# Side-chain chemistry for a minibinder against a DUF3888 protein

This site on the DUF3888 domain-containing protein from Bacillaceae poses two chemical problems. A strand edge needs hydrogen-bond partners, while the neighboring helix presents small residues and tyrosines to be covered, then ends in a loop carrying a negative charge. All structures and binding changes here come from computation on predicted interfaces, not from measurement.

Target sequence: MKKSLFISLMAILLAVTSPVDSKAKNDDNLLSDAFITTLSPHIGNAVTGYYGELTQYALYDVKIISIKRTQSGRSFDFNVVVKIFPFEKAHNYIGVDTLTLSVEPSGVNVTNYIHEEYK

Starting minibinder, 93 residues: GRRVELEVGGRRLSAFVGQPIPATTPDGERVILSIYTFAKPADREAVLEAVREEVRRLVREFPRRVRVRIEIIEKPDRIVARVLYRPLTPEEQ

The two are predicted to dock like this:
Amino acid sequence: MKKSLFISLMAILLAVTSPVDSKAKNDDNLLSDAFITTLSPHIGNAVTGYYGELTQYALYDVKIISIKRTQSGRSFDFNVVVKIFPFEKAHNYIGVDTLTLSVEPSGVNVTNYIHEEYK
Amino acid sequence: GRRVELEVGGRRLSAFVGQPIPATTPDGERVILSIYTFAKPADREAVLEAVREEVRRLVREFPRRVRVRIEIIEKPDRIVARVLYRPLTPEEQ
Repeated sequence: MKKSLFISLMAILLAVTSPVDSKAKNDDNLLSDAFITTLSPHIGNAVTGYYGELTQYALYDVKIISIKRTQSGRSFDFNVVVKIFPFEKAHNYIGVDTLTLSVEPSGVNVTNYIHEEYK
Repeated sequence: GRRVELEVGGRRLSAFVGQPIPATTPDGERVILSIYTFAKPADREAVLEAVREEVRRLVREFPRRVRVRIEIIEKPDRIVARVLYRPLTPEEQ
């Protein structure tokens, strides 16, 4: 009993002084990937709307260009700018498209779509 | 997007319509883009007329006056109508 308590206290102390979990560092994209995933229904609808047909893009190719609050203070209203690379079959890229999204507690909306030809 | 039924001259045409989106054209115009897709055997003239009538109906409900452009793209298996709504400038009003 007393030896078990001492061992438990040593384990707690070691855990507190242990370096940051290296597995978390190896998943540096986890937060941004999860965030992009929540945007993906809205991006997908906008892409399909822009091209007039079902159009694909890869989530791992989505680039977050900026995230900015739209009001002063710690308001939860944001403008998010993303860049995407839509493609046809066999990853034949057809655009370099920039979307602006409003992200608010009331919902997510695409507020601008800019298309550039892929070169 | 959703399926809609349009009428022209007693004919019914079925279209898929995407969510309208705000967009900027290559020449810098800010527009609202709405896309209608019609499966063949729909024909170009019937599609254009049906879309014109639908646009007239929708524009009556707009809070602002707009200029409308309709671009028809004919593909082997479908016809795509791109509808661009541009708010009029003060000089155009």

In the starting design, binder P22 and T24 pair their backbones with target Y113, and binder R30 hydrogen-bonds to target N112. Binder I21, L33 and I35 cover the helix and loop, while binder K75 and R78 form salt bridges with target E53. Each round mutates the current lead, initially this design.

## Round 1: A23→R

The modelled interaction gets much weaker. Binder A23 rests against target Y113, between the residues that pair backbones with it, and with arginine there the binder cannot be placed reliably. A long, charged side chain may not fit so close to the paired strands.

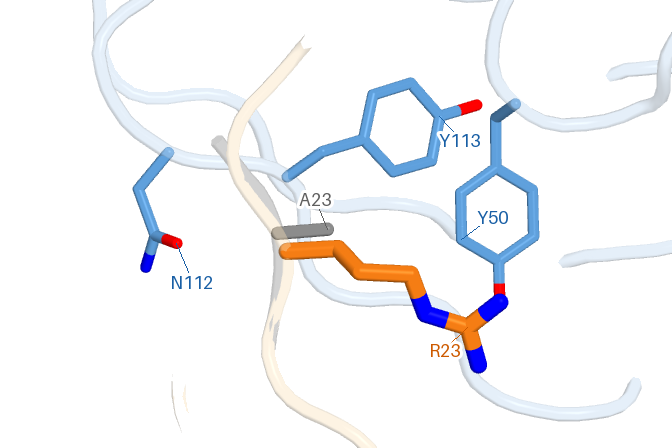
A23→R is overlaid on the earlier pose, with the old side chain gray, the new one orange, and target Y50, N112 and Y113 blue. Throughout, dashed lines are the polar contacts of just the one model drawn; the text follows the consensus of the predictions, so the two can differ.

## Round 2: P22→T

This variant scores far below the current lead. Binder P22 lies against target V110 and T111 and shares a backbone hydrogen bond with Y113, whereas the threonine variant has no dependable pose. Proline's ring probably supplies both a compact packing surface and a backbone shape suited to pairing.

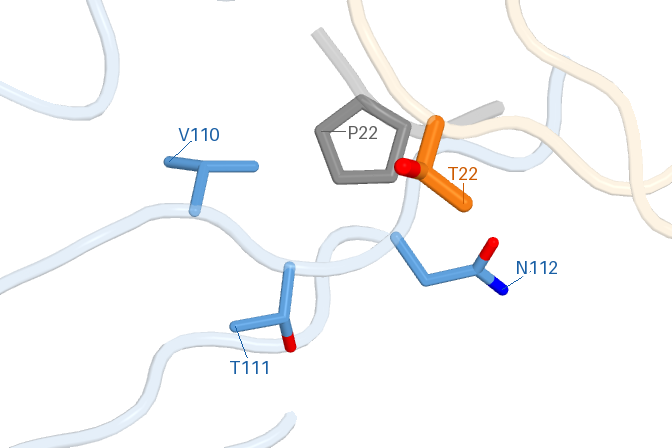
P22→T is shown beside target V110, T111 and N112.

## Round 3: R30→I + K75→R

The pair is computed to be strongly unfavorable, and its binding geometry is uncertain. Isoleucine cannot replace the hydrogen bond from binder R30 to target N112, while arginine at 75 keeps the charge that pairs with target E53. That makes position 30 the likelier cause, though this round cannot separate them.

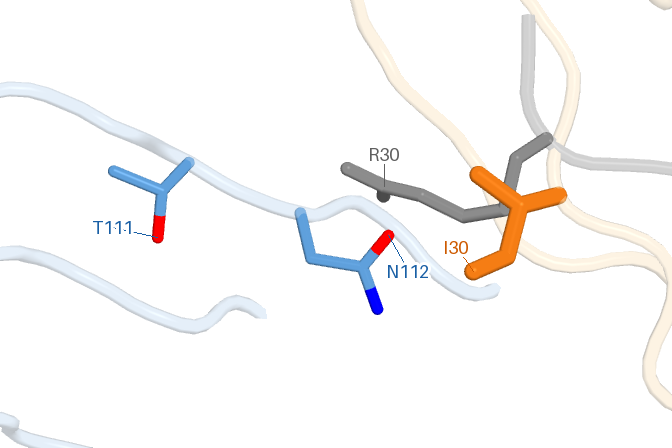
R30→I is shown with target T111 and N112.

## Round 4: T24→D + V80→I

Together these mutations are expected to hurt. Binder T24 hydrogen-bonds to target N112 and Y113 and touches I114, while binder V80 only grazes target G52. Aspartate may fit poorly beside the nonpolar I114, or isoleucine may crowd the loop, but there is no trustworthy pose to check either idea.

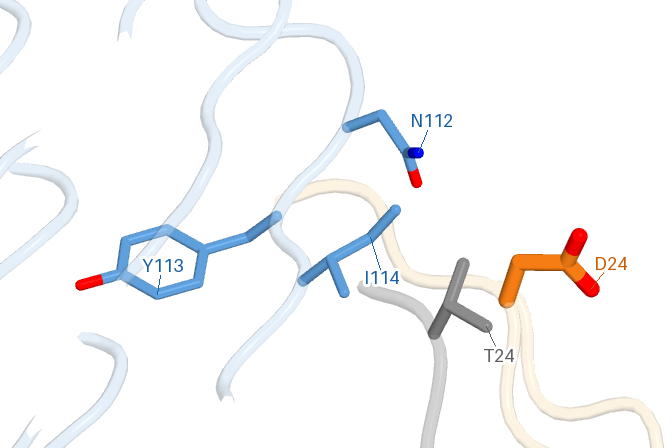
T24→D appears alongside target N112, Y113 and I114.

## Round 5: R30→D + R82→K

The variant comes out far behind in the prediction, with no settled placement. In the current lead, binder R30 hydrogen-bonds to target N112 and binder R82 to the backbone of target Y50. Aspartate is much shorter and oppositely charged, and lysine lacks arginine's spread of donors, so either bond could be lost.

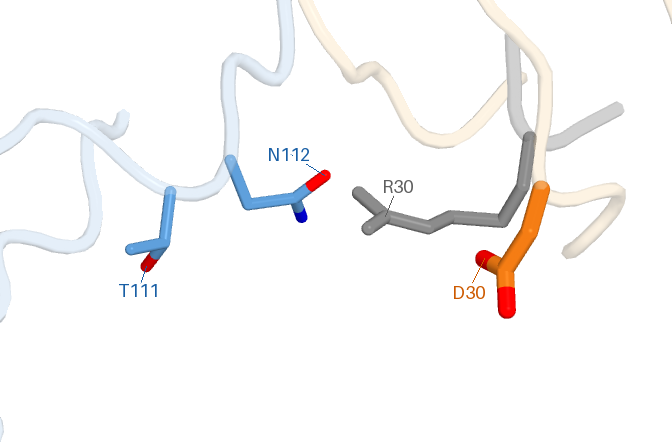
R30→D is drawn next to target T111 and N112.

## Round 6: I21→F

Phenylalanine makes the modelled interaction much weaker. Binder I21 fits among target A46, Y50 and Y113, where helix meets strand, and the variant finds no clear docking position. Both side chains are hydrophobic, so the ring's size and shape are the probable trouble.

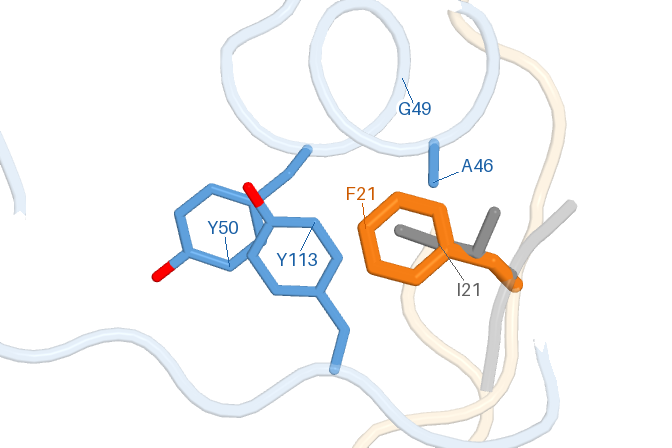
I21→F is shown among target A46, G49, Y50 and Y113.

## Round 7: G18→F + K75→D

This pair scores far above the starting design and becomes the current lead. Binder G18 has no steady target contact, but F18 lies against target T48 and G52. Glycine leaves the target backbone exposed there, which plausibly suits a flat ring. Binder D75 gives up the salt bridge to target E53.

Elsewhere, binder Q19 gains a hydrogen bond to target N45, binder R78 gains one to the backbone of target G52, and binder P22 meets target N112. Binder I21 loses contact with target A46, and binder R30 loses its bond to target N112. The new aromatic packing is the most direct explanation, although neither mutation is tested alone.

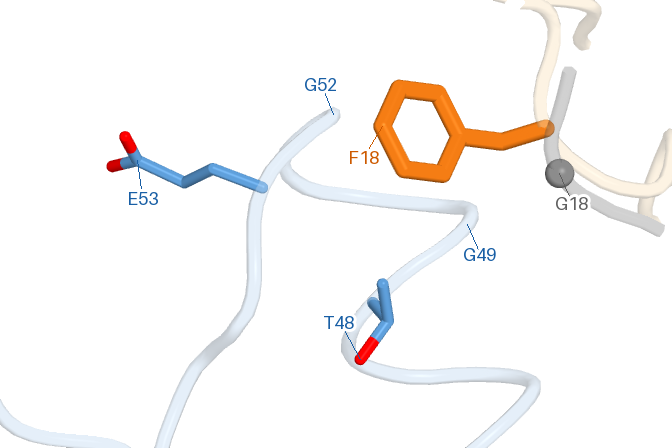
G18→F is shown with target T48, G49, G52 and E53.

## Round 8: T24→F + T37→L

These mutations are expected to hurt badly, and no reliable complex emerges. Binder T24 now hydrogen-bonds to target N112 through both backbone and side chain, besides pairing with Y113, while binder T37 only brushes target G52. Replacing the hydroxyl at 24 with a bulky ring may disrupt the pairing, though leucine could contribute.

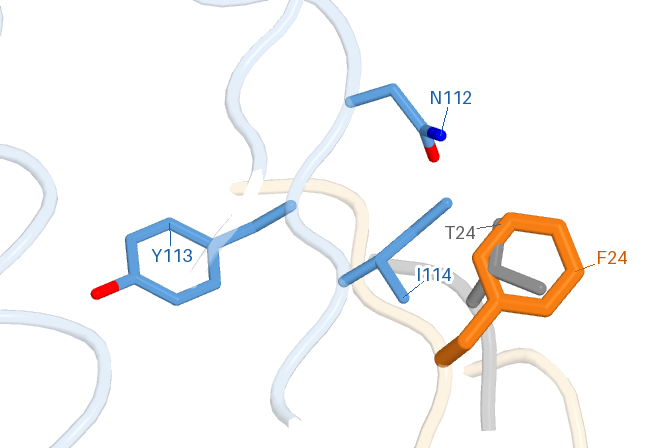
T24→F appears beside target N112, Y113 and I114.

## Round 9: R30→I

On its own, this mutation is computed to be strongly unfavorable. Binder R30 hydrogen-bonds to the backbone of target T111 and lies along N112, whereas I30 makes no lasting contact. Binder Q19 also loses its bond to target N45, although binder I21 picks up target G49. Isoleucine appears to lack the reach and donors this polar strand calls for.

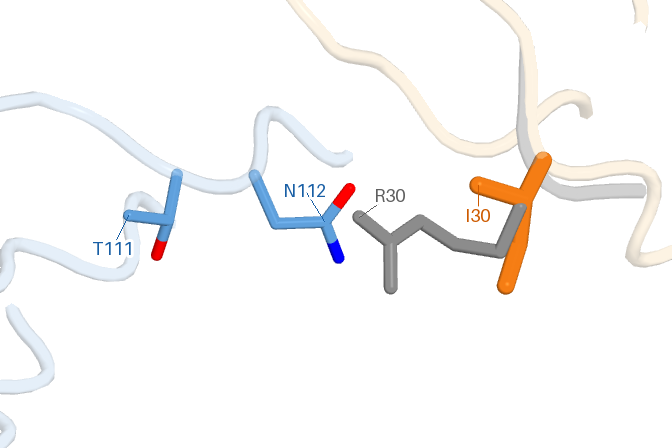
R30→I is drawn with target T111 and N112.

## Round 10: R82→T

Threonine comes out far behind in the prediction and leaves the pose undetermined. Binder R82 makes only glancing contact with target Y50 in the current lead, so the contacts do not explain a loss this large.

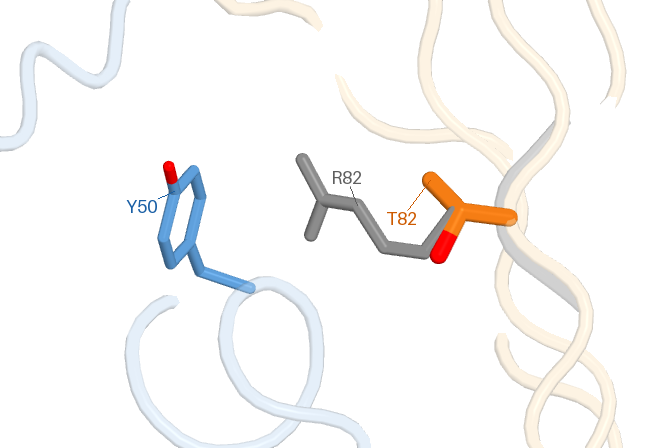
R82→T is overlaid on the earlier pose near target Y50.

## Round 11: P22→E + R30→Y

The modelled interaction weakens sharply. Binder P22 and R30 both engage target T111 and N112, and the variant cannot be docked with confidence. Glutamate removes proline's backbone constraint, and tyrosine replaces a flexible donor with a stiff ring. Single mutations at each position have already scored poorly, so both may contribute.

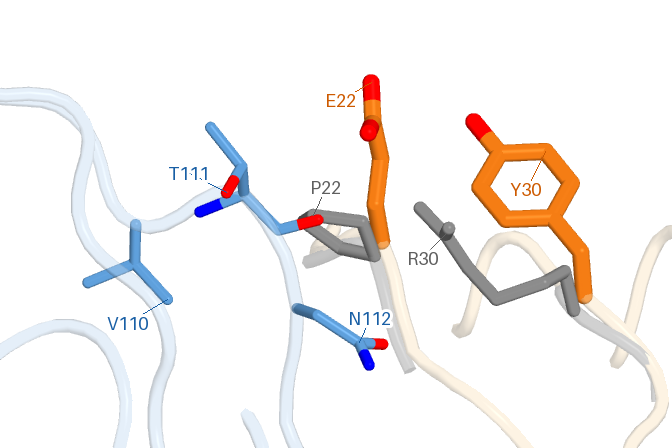
P22→E + R30→Y is overlaid on the earlier pose beside target V110, T111 and N112.

## Round 12: T24→A + R30→W

This combination scores far below the current lead and has no well-defined pose. Alanine removes the hydroxyl that binder T24 offers target N112, and tryptophan is unlikely to reproduce the bond from binder R30 to the backbone of target T111. A depleted hydrogen-bond network is a plausible cause, with each mutation's share unknown.

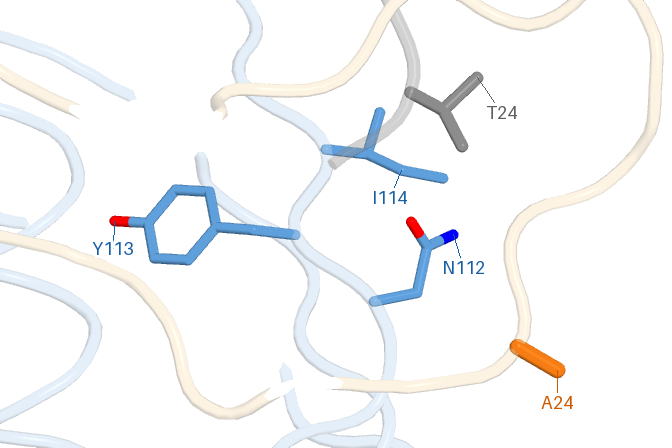
T24→A is laid onto the earlier pose with target N112, Y113 and I114.

## Round 13: R78→I

The change is expected to hurt greatly. Binder R78 lies against target E53, forms a salt bridge with it and hydrogen-bonds to the backbone of G52. With isoleucine, the binder's position becomes uncertain, probably because a short hydrocarbon offers this acidic loop neither charge nor donors.

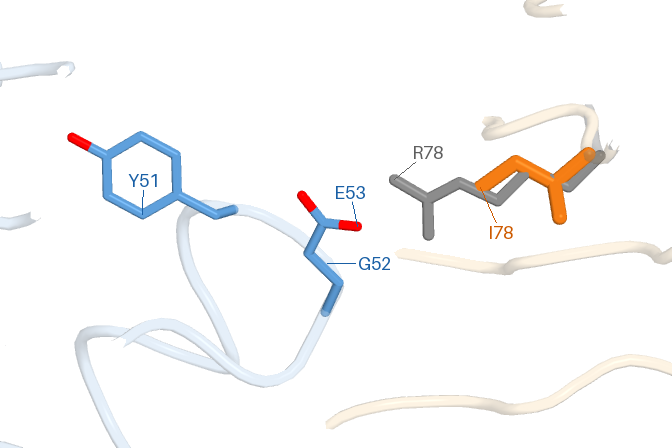
R78→I is laid onto the earlier pose near target Y51, G52 and E53.

## Round 14: Q19→K + R30→N

The prediction puts this pair far behind, without a credible binding arrangement. Lysine alters the binder loop residue that hydrogen-bonds to target N45. Asparagine at binder position 30 remains polar but may be too short to reach the backbone of target T111. The two effects cannot be told apart.

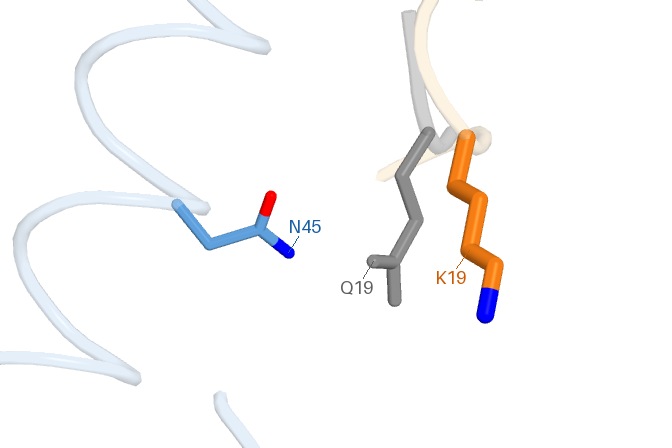
Q19→K is overlaid on the earlier pose beside target N45.

## Round 15: I21→A + I35→E

These mutations are computed to be highly unfavorable. Binder I21 contacts target Y50 and Y113, and binder I35 covers target G52. Alanine could leave a gap, and glutamate could bury a charge close to target E53. Both remain inferences, since the variant's pose is unresolved.

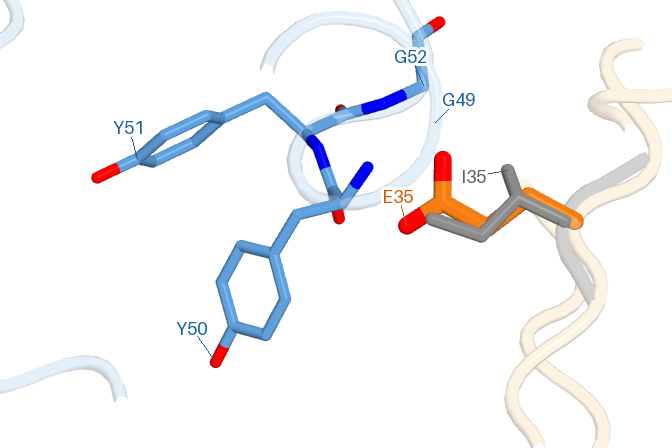
I35→E is overlaid on the earlier pose with target G49, Y50, Y51 and G52.

## Round 16: R3→P

The modelled interaction gets stronger, and this variant becomes the current lead. Position 3 sits in the binder's first strand, where neither residue steadily touches the target. Binder I21 gains target A46 and G49 while losing Y50, and the bond from binder Q19 to target N45 disappears. Proline may subtly adjust how the sheet sits, but no direct contact explains the gain.

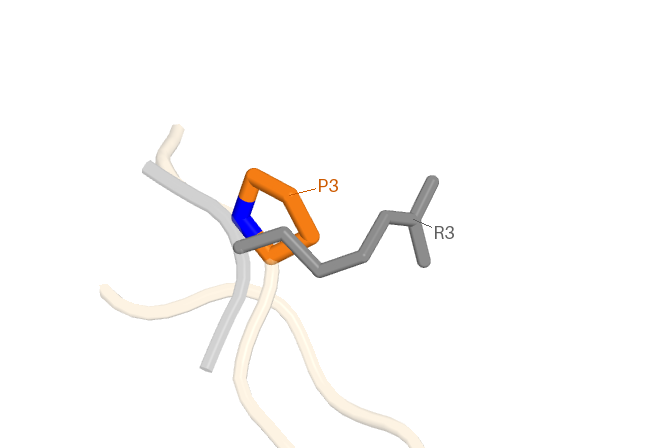
R3→P is shown with no target residue near enough to draw.

## Round 17: R30→H + R78→S

This variant scores far below the current lead. Binder R30 hydrogen-bonds to target T111 and N112, and binder R78 holds target G52 and E53. Neither replacement keeps a steady contact, and the binder shifts on the target. The shorter side chains apparently cannot span the gaps that arginine bridges.

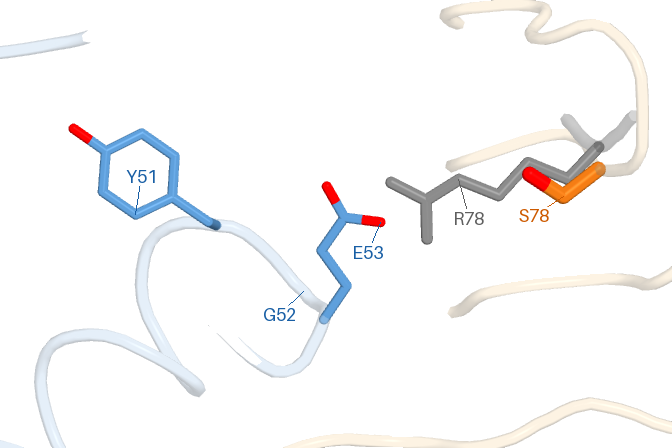
R78→S is shown with target Y51, G52 and E53.

## Round 18: I21→V + D75→K

The pair comes out ahead in the prediction and is carried forward. Binder V21 keeps isoleucine's contacts with target A46, G49 and Y113 using a smaller side chain. The restored binder K75 makes no steady contact, and binder R78 keeps its salt bridge to target E53 but loses its packing there and its bond to G52. An easier fit at 21 or a more suitable charge near E53 might help, but the contacts do not settle it.

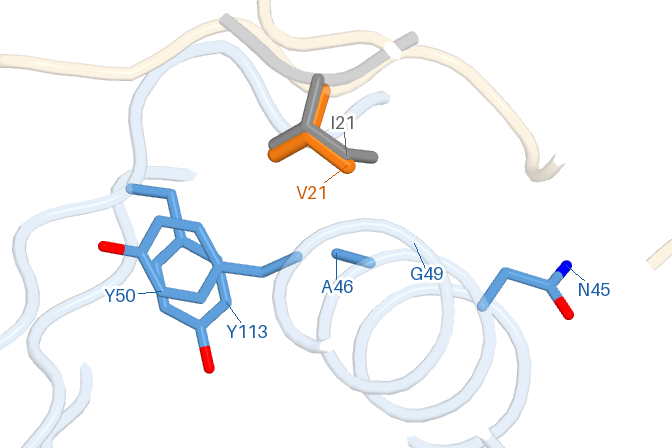
I21→V appears among target N45, A46, G49, Y50 and Y113.

## Round 19: Q19→N + L84→H

The variant scores about level with the current lead and is not kept. Binder Q19 only skims target N45 and G49, whereas N19 hydrogen-bonds to N45. Binder position 84 has no steady contact either way, and binder R82 gains a bond to the backbone of target Y50. These hydrogen bonds may do little more than replace bonds to water.

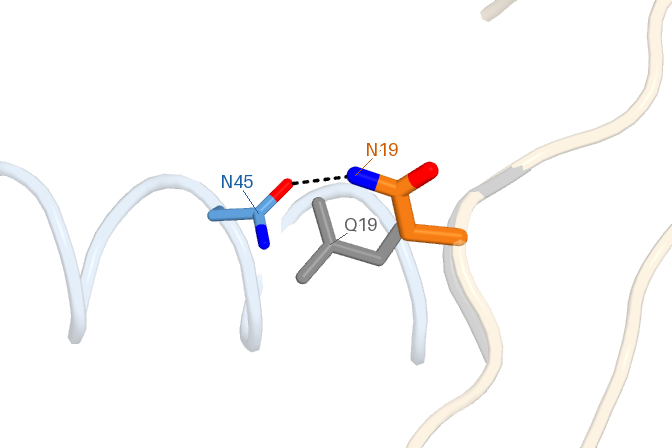
Q19→N is drawn beside target N45.

## The resulting design: R3→P + G18→F + I21→V

The best design overall comes from round 18. It scores far above the start and has a confidently predicted interface, with position 75 back at its original lysine.

Final sequence: GRPVELEVGGRRLSAFVFQPVPATTPDGERVILSIYTFAKPADREAVLEAVREEVRRLVREFPRRVRVRIEIIEKPDRIVARVLYRPLTPEEQ

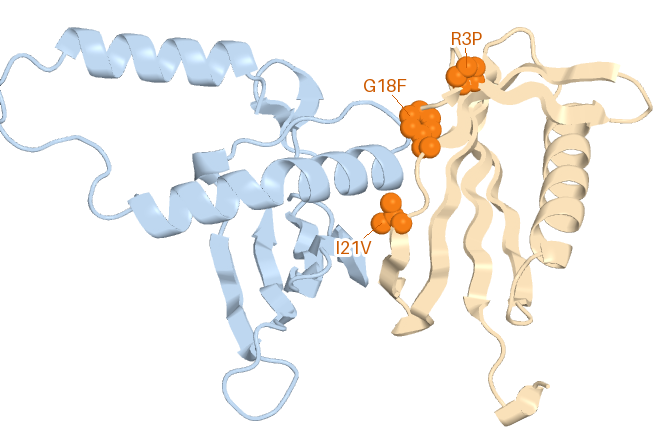
The final complex shows the target in pale blue and the binder in pale orange, with the changed side chains P3, F18 and V21 as orange spheres.

## What this target wants from a binder

Along the target strand, the predictions favor backbone pairing with Y113 through a compact binder segment: proline at 22, alanine at 23 and threonine at 24, whose hydroxyl also engages target N112. They favor arginine's reach at binder position 30, facing target T111 and N112, and its positive charge at 78, facing target E53.

Over the helix and loop, they favor fitted hydrophobic cover. Binder F18 lays a ring across target T48, G52 and E53, and a medium-sized branched residue at binder position 21 meets target A46, G49 and Y113. Binder L33 and I35 complete the cover over target Y50, Y51 and G52. The support for F18 and V21 comes from paired mutations. Binder P3 and R82 are also favored, for reasons their contacts do not reveal.

The predictions argue against a ring at 21, a long charged residue at 23, and replacing P22 or the arginines at 30 and 78. Variants that change T24 or put a charge at 35 also fall behind, though always alongside another mutation. An extra hydrogen bond to target N45 is no guarantee of stronger predicted binding.